The target was a DUF2513 domain-containing protein.

Target sequence: MKLNRDCMRDVLLTVEEEVGFKDRVSIQTLHTFSRLKEYKLVDIFYCVEKLTEAGFIKGITYKGGADVSELTFEGHEFIESIRDDDVWNKTKNELGKVGGATLPIIVELATSFLKTKLGLPV

Starting antibody Fv, with each chain numbered sequentially: VH: QVQLVQSGAEVKKPGSSVKVSCKASGGFSYSDSISWVRQAPGQGLEYLGWIFPQIDPPKYNEKFKGRVTITADKSTSTAYMELSSLRSEDTAVYYCARWTGINFPGRPYRAYWGQGTMVTVSS VL: DVVMTQSPLSLPVTLGQPASISCRSSQSLVRRNGINYLYWFQQRPGQSPRRLIYKASNRDSGVPDRFSGSGSGTDFTLKISRVEAEDVGVYYCMQGIKAPLTFGQGTKLEIK

Predicted starting complex, target first:
Amino acid sequence: MKLNRDCMRDVLLTVEEEVGFKDRVSIQTLHTFSRLKEYKLVDIFYCVEKLTEAGFIKGITYKGGADVSELTFEGHEFIESIRDDDVWNKTKNELGKVGGATLPIIVELATSFLKTKLGLPV
Amino acid sequence: QVQLVQSGAEVKKPGSSVKVSCKASGGFSYSDSISWVRQAPGQGLEYLGWIFPQIDPPKYNEKFKGRVTITADKSTSTAYMELSSLRSEDTAVYYCARWTGINFPGRPYRAYWGQGTMVTVSS
Amino acid sequence: DVVMTQSPLSLPVTLGQPASISCRSSQSLVRRNGINYLYWFQQRPGQSPRRLIYKASNRDSGVPDRFSGSGSGTDFTLKISRVEAEDVGVYYCMQGIKAPLTFGQGTKLEIK
Repeated sequence: MKLNRDCMRDVLLTVEEEVGFKDRVSIQTLHTFSRLKEYKLVDIFYCVEKLTEAGFIKGITYKGGADVSELTFEGHEFIESIRDDDVWNKTKNELGKVGGATLPIIVELATSFLKTKLGLPV
Repeated sequence: QVQLVQSGAEVKKPGSSVKVSCKASGGFSYSDSISWVRQAPGQGLEYLGWIFPQIDPPKYNEKFKGRVTITADKSTSTAYMELSSLRSEDTAVYYCARWTGINFPGRPYRAYWGQGTMVTVSS
Repeated sequence: DVVMTQSPLSLPVTLGQPASISCRSSQSLVRRNGINYLYWFQQRPGQSPRRLIYKASNRDSGVPDRFSGSGSGTDFTLKISRVEAEDVGVYYCMQGIKAPLTFGQGTKLEIK
């Protein structure tokens, strides 16, 4: 199953926008939000699993689905690198050159392009 | 283990240029940056600029107003810093520093420093 | 530029006793993500700097647990719970929120 990178970004943005502090939302409910409604549920579910694995969101997997509660501190840090359209477009363009779209490569590129835009090496 | 090895000490006259090299073992990842920091004798640390070797272009501290040039050669895993129009105030140890890692499991944040290169500017 | 101010500048300490170094920034080092972009470095005599703490409170790999960082916004502290002989050197804080990156003046730690 390949990671849909625009779906991954839209999951993060939707969790930030729509999931309140100490709230818990199923992937079926996430699917109803405007950023996510045009994706397949299986793509949303896969993105949620990978983002939970990475420690960017708090996810709970159970038989037949998953729930999401909030961005972690690490998730709040990462989302800044993908919120900016210029950074995100540069990230996607570079991903096309390397032939890979794994989450760690996306994180490497997005954070590096944001740091370059901000003029910071750290 | 990753190491940074810098070129040897240099003695320069005012108005000349110096180019310091910094060789990184193990190559560069997308998230690796090479920074250049100097330390005048008995003084603190001062940032000159930096590069992400895989992404370009370099960025500079405006204090140096085009006197500093930072480049990288990906094929040799070597970064370079050139400082032109040297003055006696540029006498310092010049360090390269490699910042690595990302906010992701298995990719820990790490910081490595070269051994330093003494540049002495005297008439 | 963001000004970083350390105190004390000279810190004589008895072996085995605690040490504390303060760092204050002229601007907040926290971003909207809640992360404080404050870093601590150690420079032993005759050596290159070594990072001890990143993002205010995270120890680098291989740094003994007697070192800890705390603080938020503009006020930060590096603590050594029990000073050992190898801790002699100069300690610097650095901000990583705004270019150019800037360091504090340094705190020289010596054994009494």

All structures and binding effects described here were predicted by computation, not measured in a laboratory.

The first design combined heavy Ser31Ala and Pro58Thr, and together they were predicted to enhance affinity for the target. In CDR-H1, serine had hydrogen-bonded to target Glu108, and alanine gave up that bond while staying against the same residue. Position 58, in CDR-H2, made no lasting contact in either form, although its neighbor, heavy Pro57, now met target Thr116. Heavy Tyr30 also reached target Ile105. Better packing nearby may have outweighed the lost bond, but neither edit could be credited alone. This design became the running best.

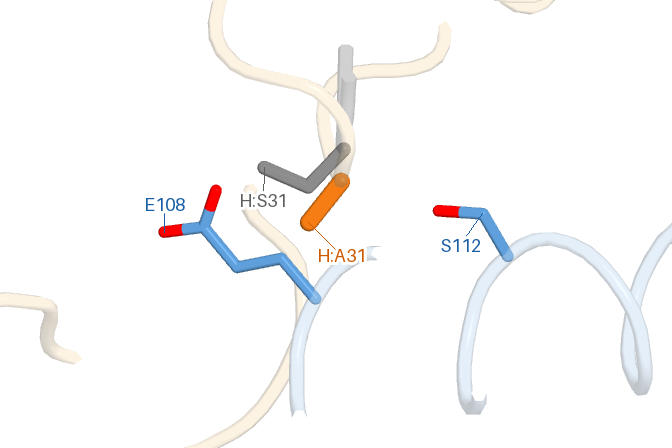
Heavy Ser31Ala beside target Glu108 and Ser112, with the old side chain in gray, the new one in orange and target residues in blue. Throughout, dashed lines are the polar contacts of just the one model drawn; the text goes by what most predictions agree on, which may be fewer bonds.

Heavy Ser33Pro was computed to be unfavorable for binding. This CDR-H1 serine had rested against target Pro121 and hydrogen-bonded to its backbone. Proline kept the contact but had no hydroxyl to offer, and heavy Phe52 also slipped off target Pro121. The rigid ring may have disturbed the fit around that residue, and serine was retained.

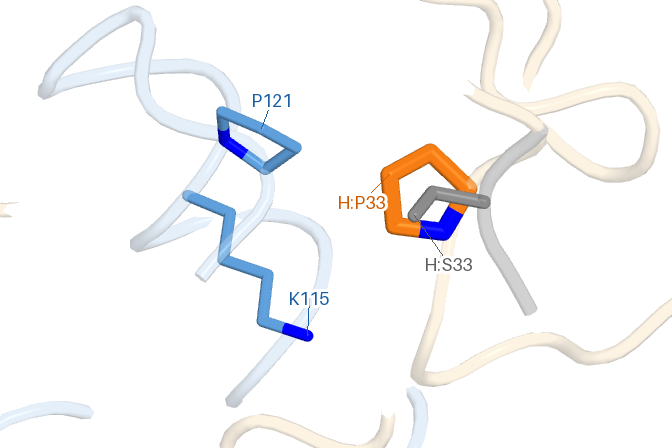
Heavy Ser33Pro with target Lys115 and Pro121.

With heavy Ala31Ser and Trp99Leu, the binder was expected to bind much less tightly. The restored serine touched target Glu108 without recovering its hydrogen bond. In CDR-H3, tryptophan had spanned target Pro121 and Val122, whereas leucine reached only Val122. A smaller side chain plausibly covered this nonpolar end of the target less well, though the two effects could not be separated. Neither edit was kept.

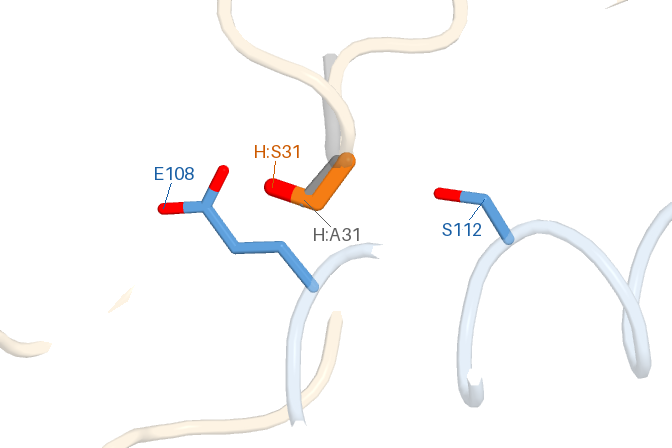
Heavy Ala31Ser with target Glu108 and Ser112.

The light Gly96Glu and Ala99Ser substitutions sharply reduced predicted affinity. Both CDR-L3 residues had sat at the edge of the target's C-terminal loop, the glycine grazing Leu120 and Val122, and the alanine Leu118, Gly119 and Leu120. The variant could not be placed reliably on the target, so its contacts were unknown. One possibility was that added bulk and charge suited this tight, greasy spot poorly. The running best stood.

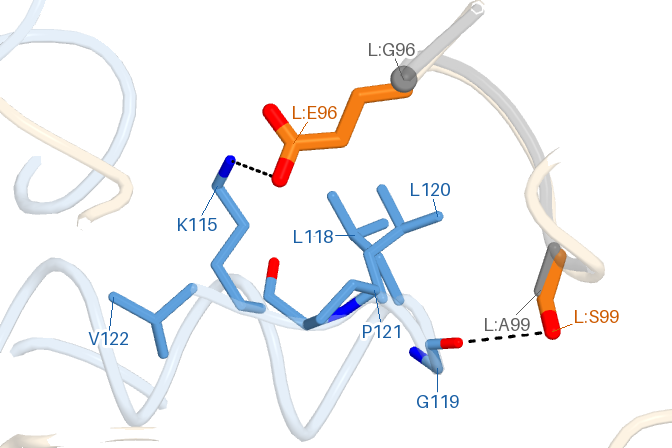
Light Gly96Glu and Ala99Ser near target Lys115 and Leu118 through Val122.

Heavy Ser35Trp with light Asn33Leu was modeled as unfavorable for binding. In CDR-H1, tryptophan turned a glancing contact with target Pro121 into a close one. In CDR-L1, leucine kept asparagine's contact with target His76 but traded Glu80 for Glu77. Meanwhile, light Leu101 lost target Val122. The tryptophan may have crowded its neighbors, or leucine may have been a poor match for an acidic surface. Both edits were dropped.

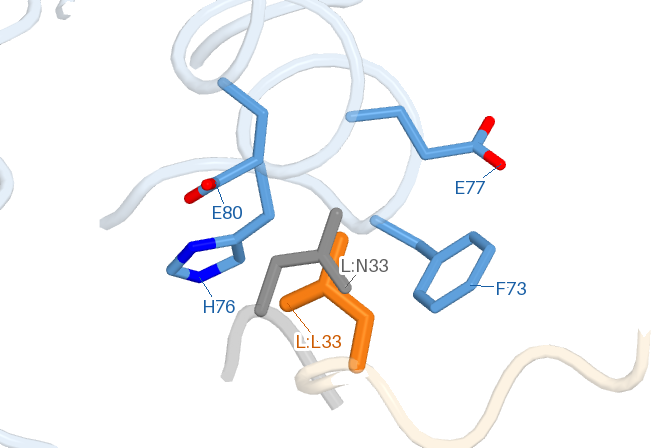
Light Asn33Leu with target Phe73, His76, Glu77 and Glu80.

With light Arg31Gln and Asn58Thr, binding was expected to be far weaker. The CDR-L1 arginine had only brushed target Leu118 and Leu120, as the CDR-L2 asparagine had target Phe73, and neither replacement held a consistent contact. Elsewhere, some packing disappeared while hydrogen bonds appeared. These mixed changes did not explain so large a setback, and the pair was left behind.

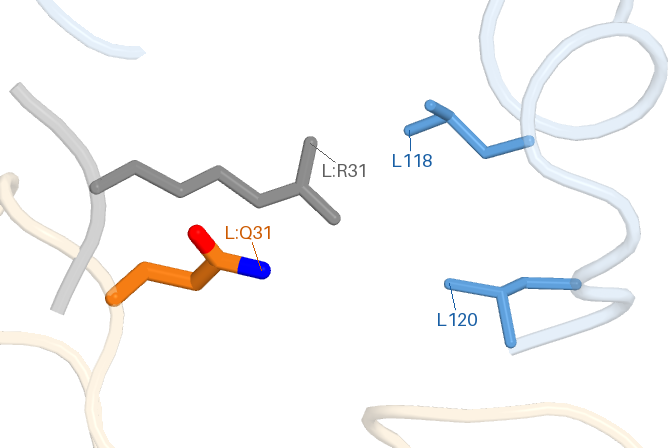
Light Arg31Gln with target Leu118 and Leu120.

The heavy Tyr30Val substitution reduced predicted affinity for the target. From CDR-H1, tyrosine had lain along a target helix, touching Ile105 and Leu109 while its backbone hydrogen-bonded to Ser112. Valine retained only the Leu109 contact. Although hydrophobic, it was probably too short to cover successive turns of the helix, so tyrosine stayed.

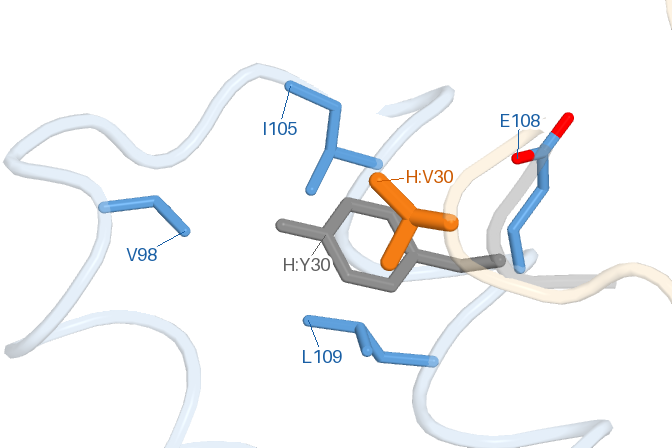
Heavy Tyr30Val with target Val98, Ile105, Glu108 and Leu109.

Heavy Ala31Tyr together with Gly101Glu was predicted to be highly unfavorable for binding. The alanine had sat against target Glu108, while the CDR-H3 glycine had no regular partner on the target. No dependable bound structure emerged. Tyrosine might have been too large for its site, or glutamate might have disrupted a loop shape that relied on glycine. Neither went forward.

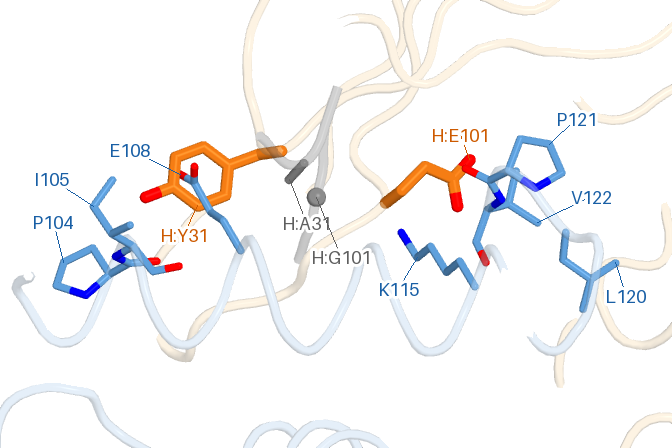
Heavy Ala31Tyr and Gly101Glu, overlaid on the earlier design's pose, with target residues including Pro104, Glu108, Lys115 and Val122.

With heavy Ala31Leu and Trp99Leu, the binder was expected to bind far less tightly. Alanine had contacted target Glu108, and tryptophan target Pro121 and Val122, but the new complex was too uncertain to show what the leucines did. Both designs containing Trp99Leu had now fared very poorly, hinting that the broad ring mattered. Each had also changed heavy position 31, however, so the cause remained open. The running best was unchanged.

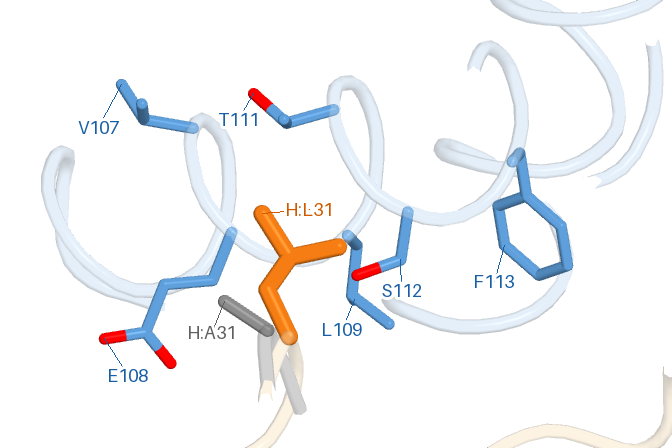
Heavy Ala31Leu, overlaid on the earlier design's pose, with target residues including Glu108, Leu109 and Ser112.

The light Leu101Phe substitution greatly reduced computed affinity. This CDR-L3 leucine had fitted against target Pro121 and Val122. Phenylalanine kept Pro121 and added Gly119 and Leu120, but let go of Val122. Heavy Trp50 also lost its hydrogen bond to the backbone of target Gly119 and its contact with Leu120. The larger ring seemed to win contacts at its neighbors' expense, and leucine was kept.

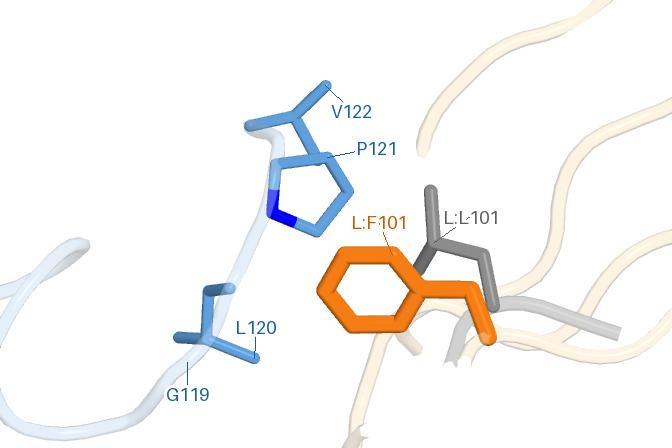
Light Leu101Phe with target Gly119, Leu120, Pro121 and Val122.

Heavy Pro105Lys was predicted to be favorable for binding. In CDR-H3, proline had simply leaned on target Ala54. Lysine touched both Ala54 and Gly55, where a target helix gives way to a loop, and formed a backbone-to-backbone hydrogen bond with Ala54. Proline lacks a backbone NH and restricts loop shape, so the benefit may have owed more to its removal than to the new charge. Heavy Ile102 also gained target Phe78, although heavy Tyr30 and Ser33 lost hydrogen bonds. The edit joined the running best.

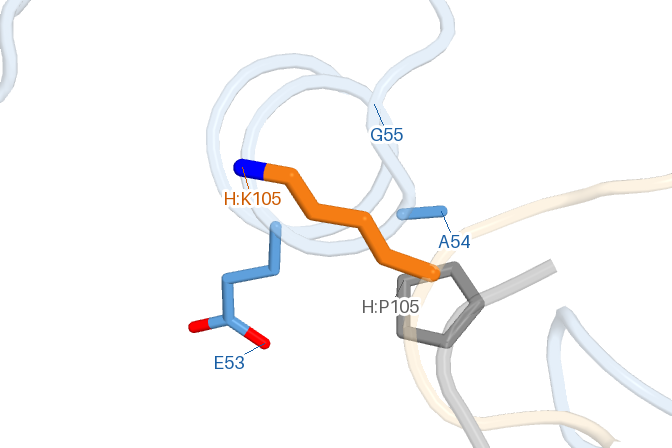
Heavy Pro105Lys with target Glu53, Ala54 and Gly55.

With heavy Ile55Tyr, the binder was expected to hold the target much less tightly. The CDR-H2 isoleucine had nestled against target Ser112 and Phe113. Tyrosine kept Phe113 but left Ser112, extending to Glu94 and Leu109. Farther away, light Met94 and Ala99 lost their contacts with the target's C-terminal loop. The longer side chain may have shifted how the antibody sat, though gains elsewhere blurred that explanation. Isoleucine remained.

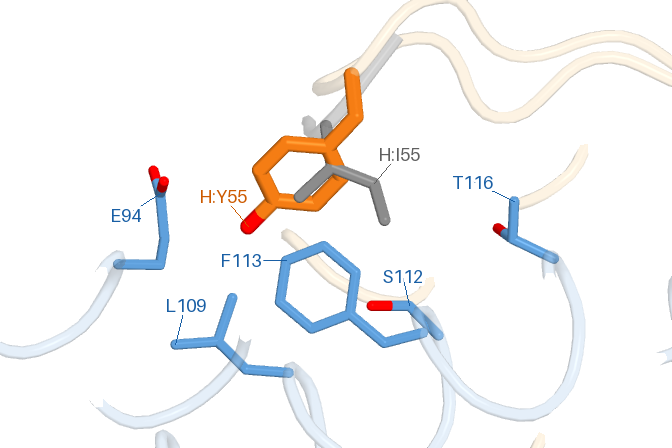
Heavy Ile55Tyr with target Glu94, Leu109, Ser112, Phe113 and Thr116.

The heavy Phe104Lys substitution caused a large drop in predicted affinity. This CDR-H3 phenylalanine had occupied a mostly nonpolar patch formed by target Phe56, Pro104, Val107 and Glu108. With lysine, no trustworthy binding arrangement was found. Replacing an aromatic ring with a charged chain probably sacrificed hydrophobic packing that the nearby glutamate could not make up for. The edit was discarded.

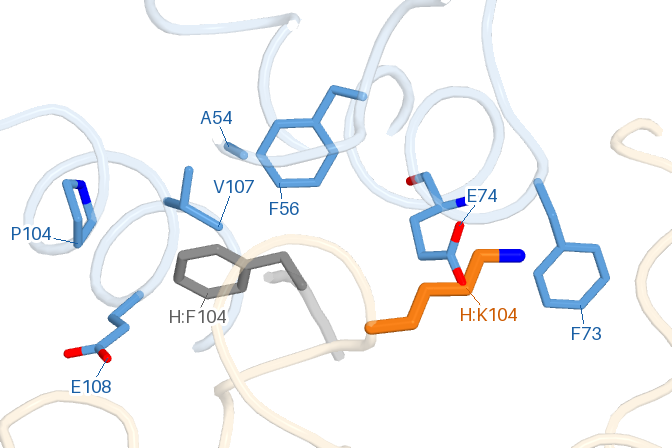
Heavy Phe104Lys, overlaid on the earlier design's pose, with target residues including Phe56, Pro104, Val107 and Glu108.

Heavy Ser33Thr plus Lys105Arg was computed to be strongly unfavorable for binding. Threonine touched target Pro121 as serine had. Arginine stayed against target Ala54 but lost the backbone hydrogen bond and the contact with Gly55. Heavy Phe52 also parted from target Pro121, and heavy Ile102 from target Phe78. Both edits were chemically conservative, suggesting that exact shape mattered at one or both sites. Neither was retained.

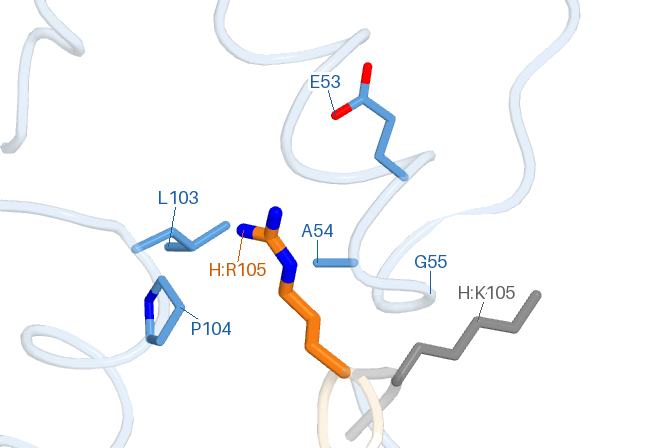
Heavy Lys105Arg with target Glu53, Ala54, Gly55, Leu103 and Pro104.

With heavy Phe28Tyr and Asn103Lys, the binder was expected to bind more tightly. Position 28 in CDR-H1 had no persistent target contact before or after, and the CDR-H3 lysine only skimmed target Glu74, as asparagine had. Heavy Trp50 regained target Leu120. A positive charge near the acidic Glu74 may have helped, but the contacts offered little explanation and neither edit was tested alone. Both entered the running best.

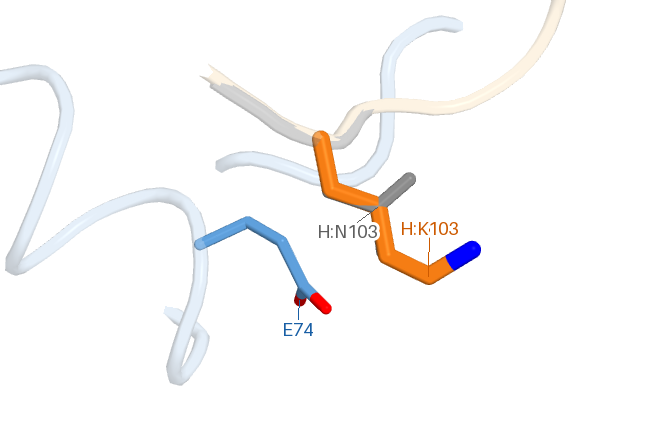
Heavy Asn103Lys with target Glu74.

That design was the best overall, and it was predicted to bind far better than the starting antibody. It carried heavy Phe28Tyr, Ser31Ala, Pro58Thr, Asn103Lys and Pro105Lys, with the light chain unchanged, and its interface was modeled with confidence.

Final design: VH: QVQLVQSGAEVKKPGSSVKVSCKASGGYSYADSISWVRQAPGQGLEYLGWIFPQIDPTKYNEKFKGRVTITADKSTSTAYMELSSLRSEDTAVYYCARWTGIKFKGRPYRAYWGQGTMVTVSS VL: DVVMTQSPLSLPVTLGQPASISCRSSQSLVRRNGINYLYWFQQRPGQSPRRLIYKASNRDSGVPDRFSGSGSGTDFTLKISRVEAEDVGVYYCMQGIKAPLTFGQGTKLEIK

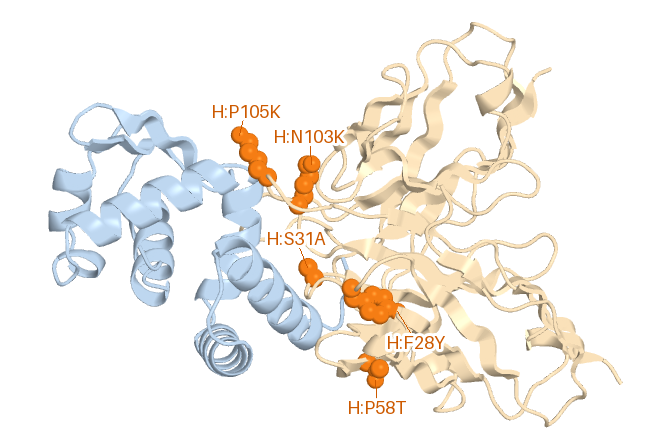
The whole final complex, with the target in pale blue, the binder in pale orange and side chains that differ from the start as orange spheres.

The predictions favored a close, uncrowded fit around the target's C-terminal loop, from Gly119 to Val122. Heavy Trp50, Phe52 and Trp99 supplied aromatic surfaces there, alongside a small serine at heavy 33 and leucine at light 101. Along the target helix from Pro104 to Thr116, they favored tyrosine's reach at heavy 30, a compact isoleucine at heavy 55 and a nonpolar ring at heavy 104. The best design also had a small alanine at heavy 31, while heavy Arg107 and light Lys55 formed salt bridges with target Glu108 and Glu77, respectively. At heavy 105, the preference was for lysine, with its backbone bonded to target Ala54, the only improvement traced to a single edit.

The predictions argued against proline at heavy 33, a short side chain at heavy 30, a positive charge at heavy 104, and aromatic bulk at heavy 55 or light 101. More tentatively, since those edits came in pairs, they discouraged shrinking heavy Trp99 or adding bulk and negative charge beside the target's C-terminal loop.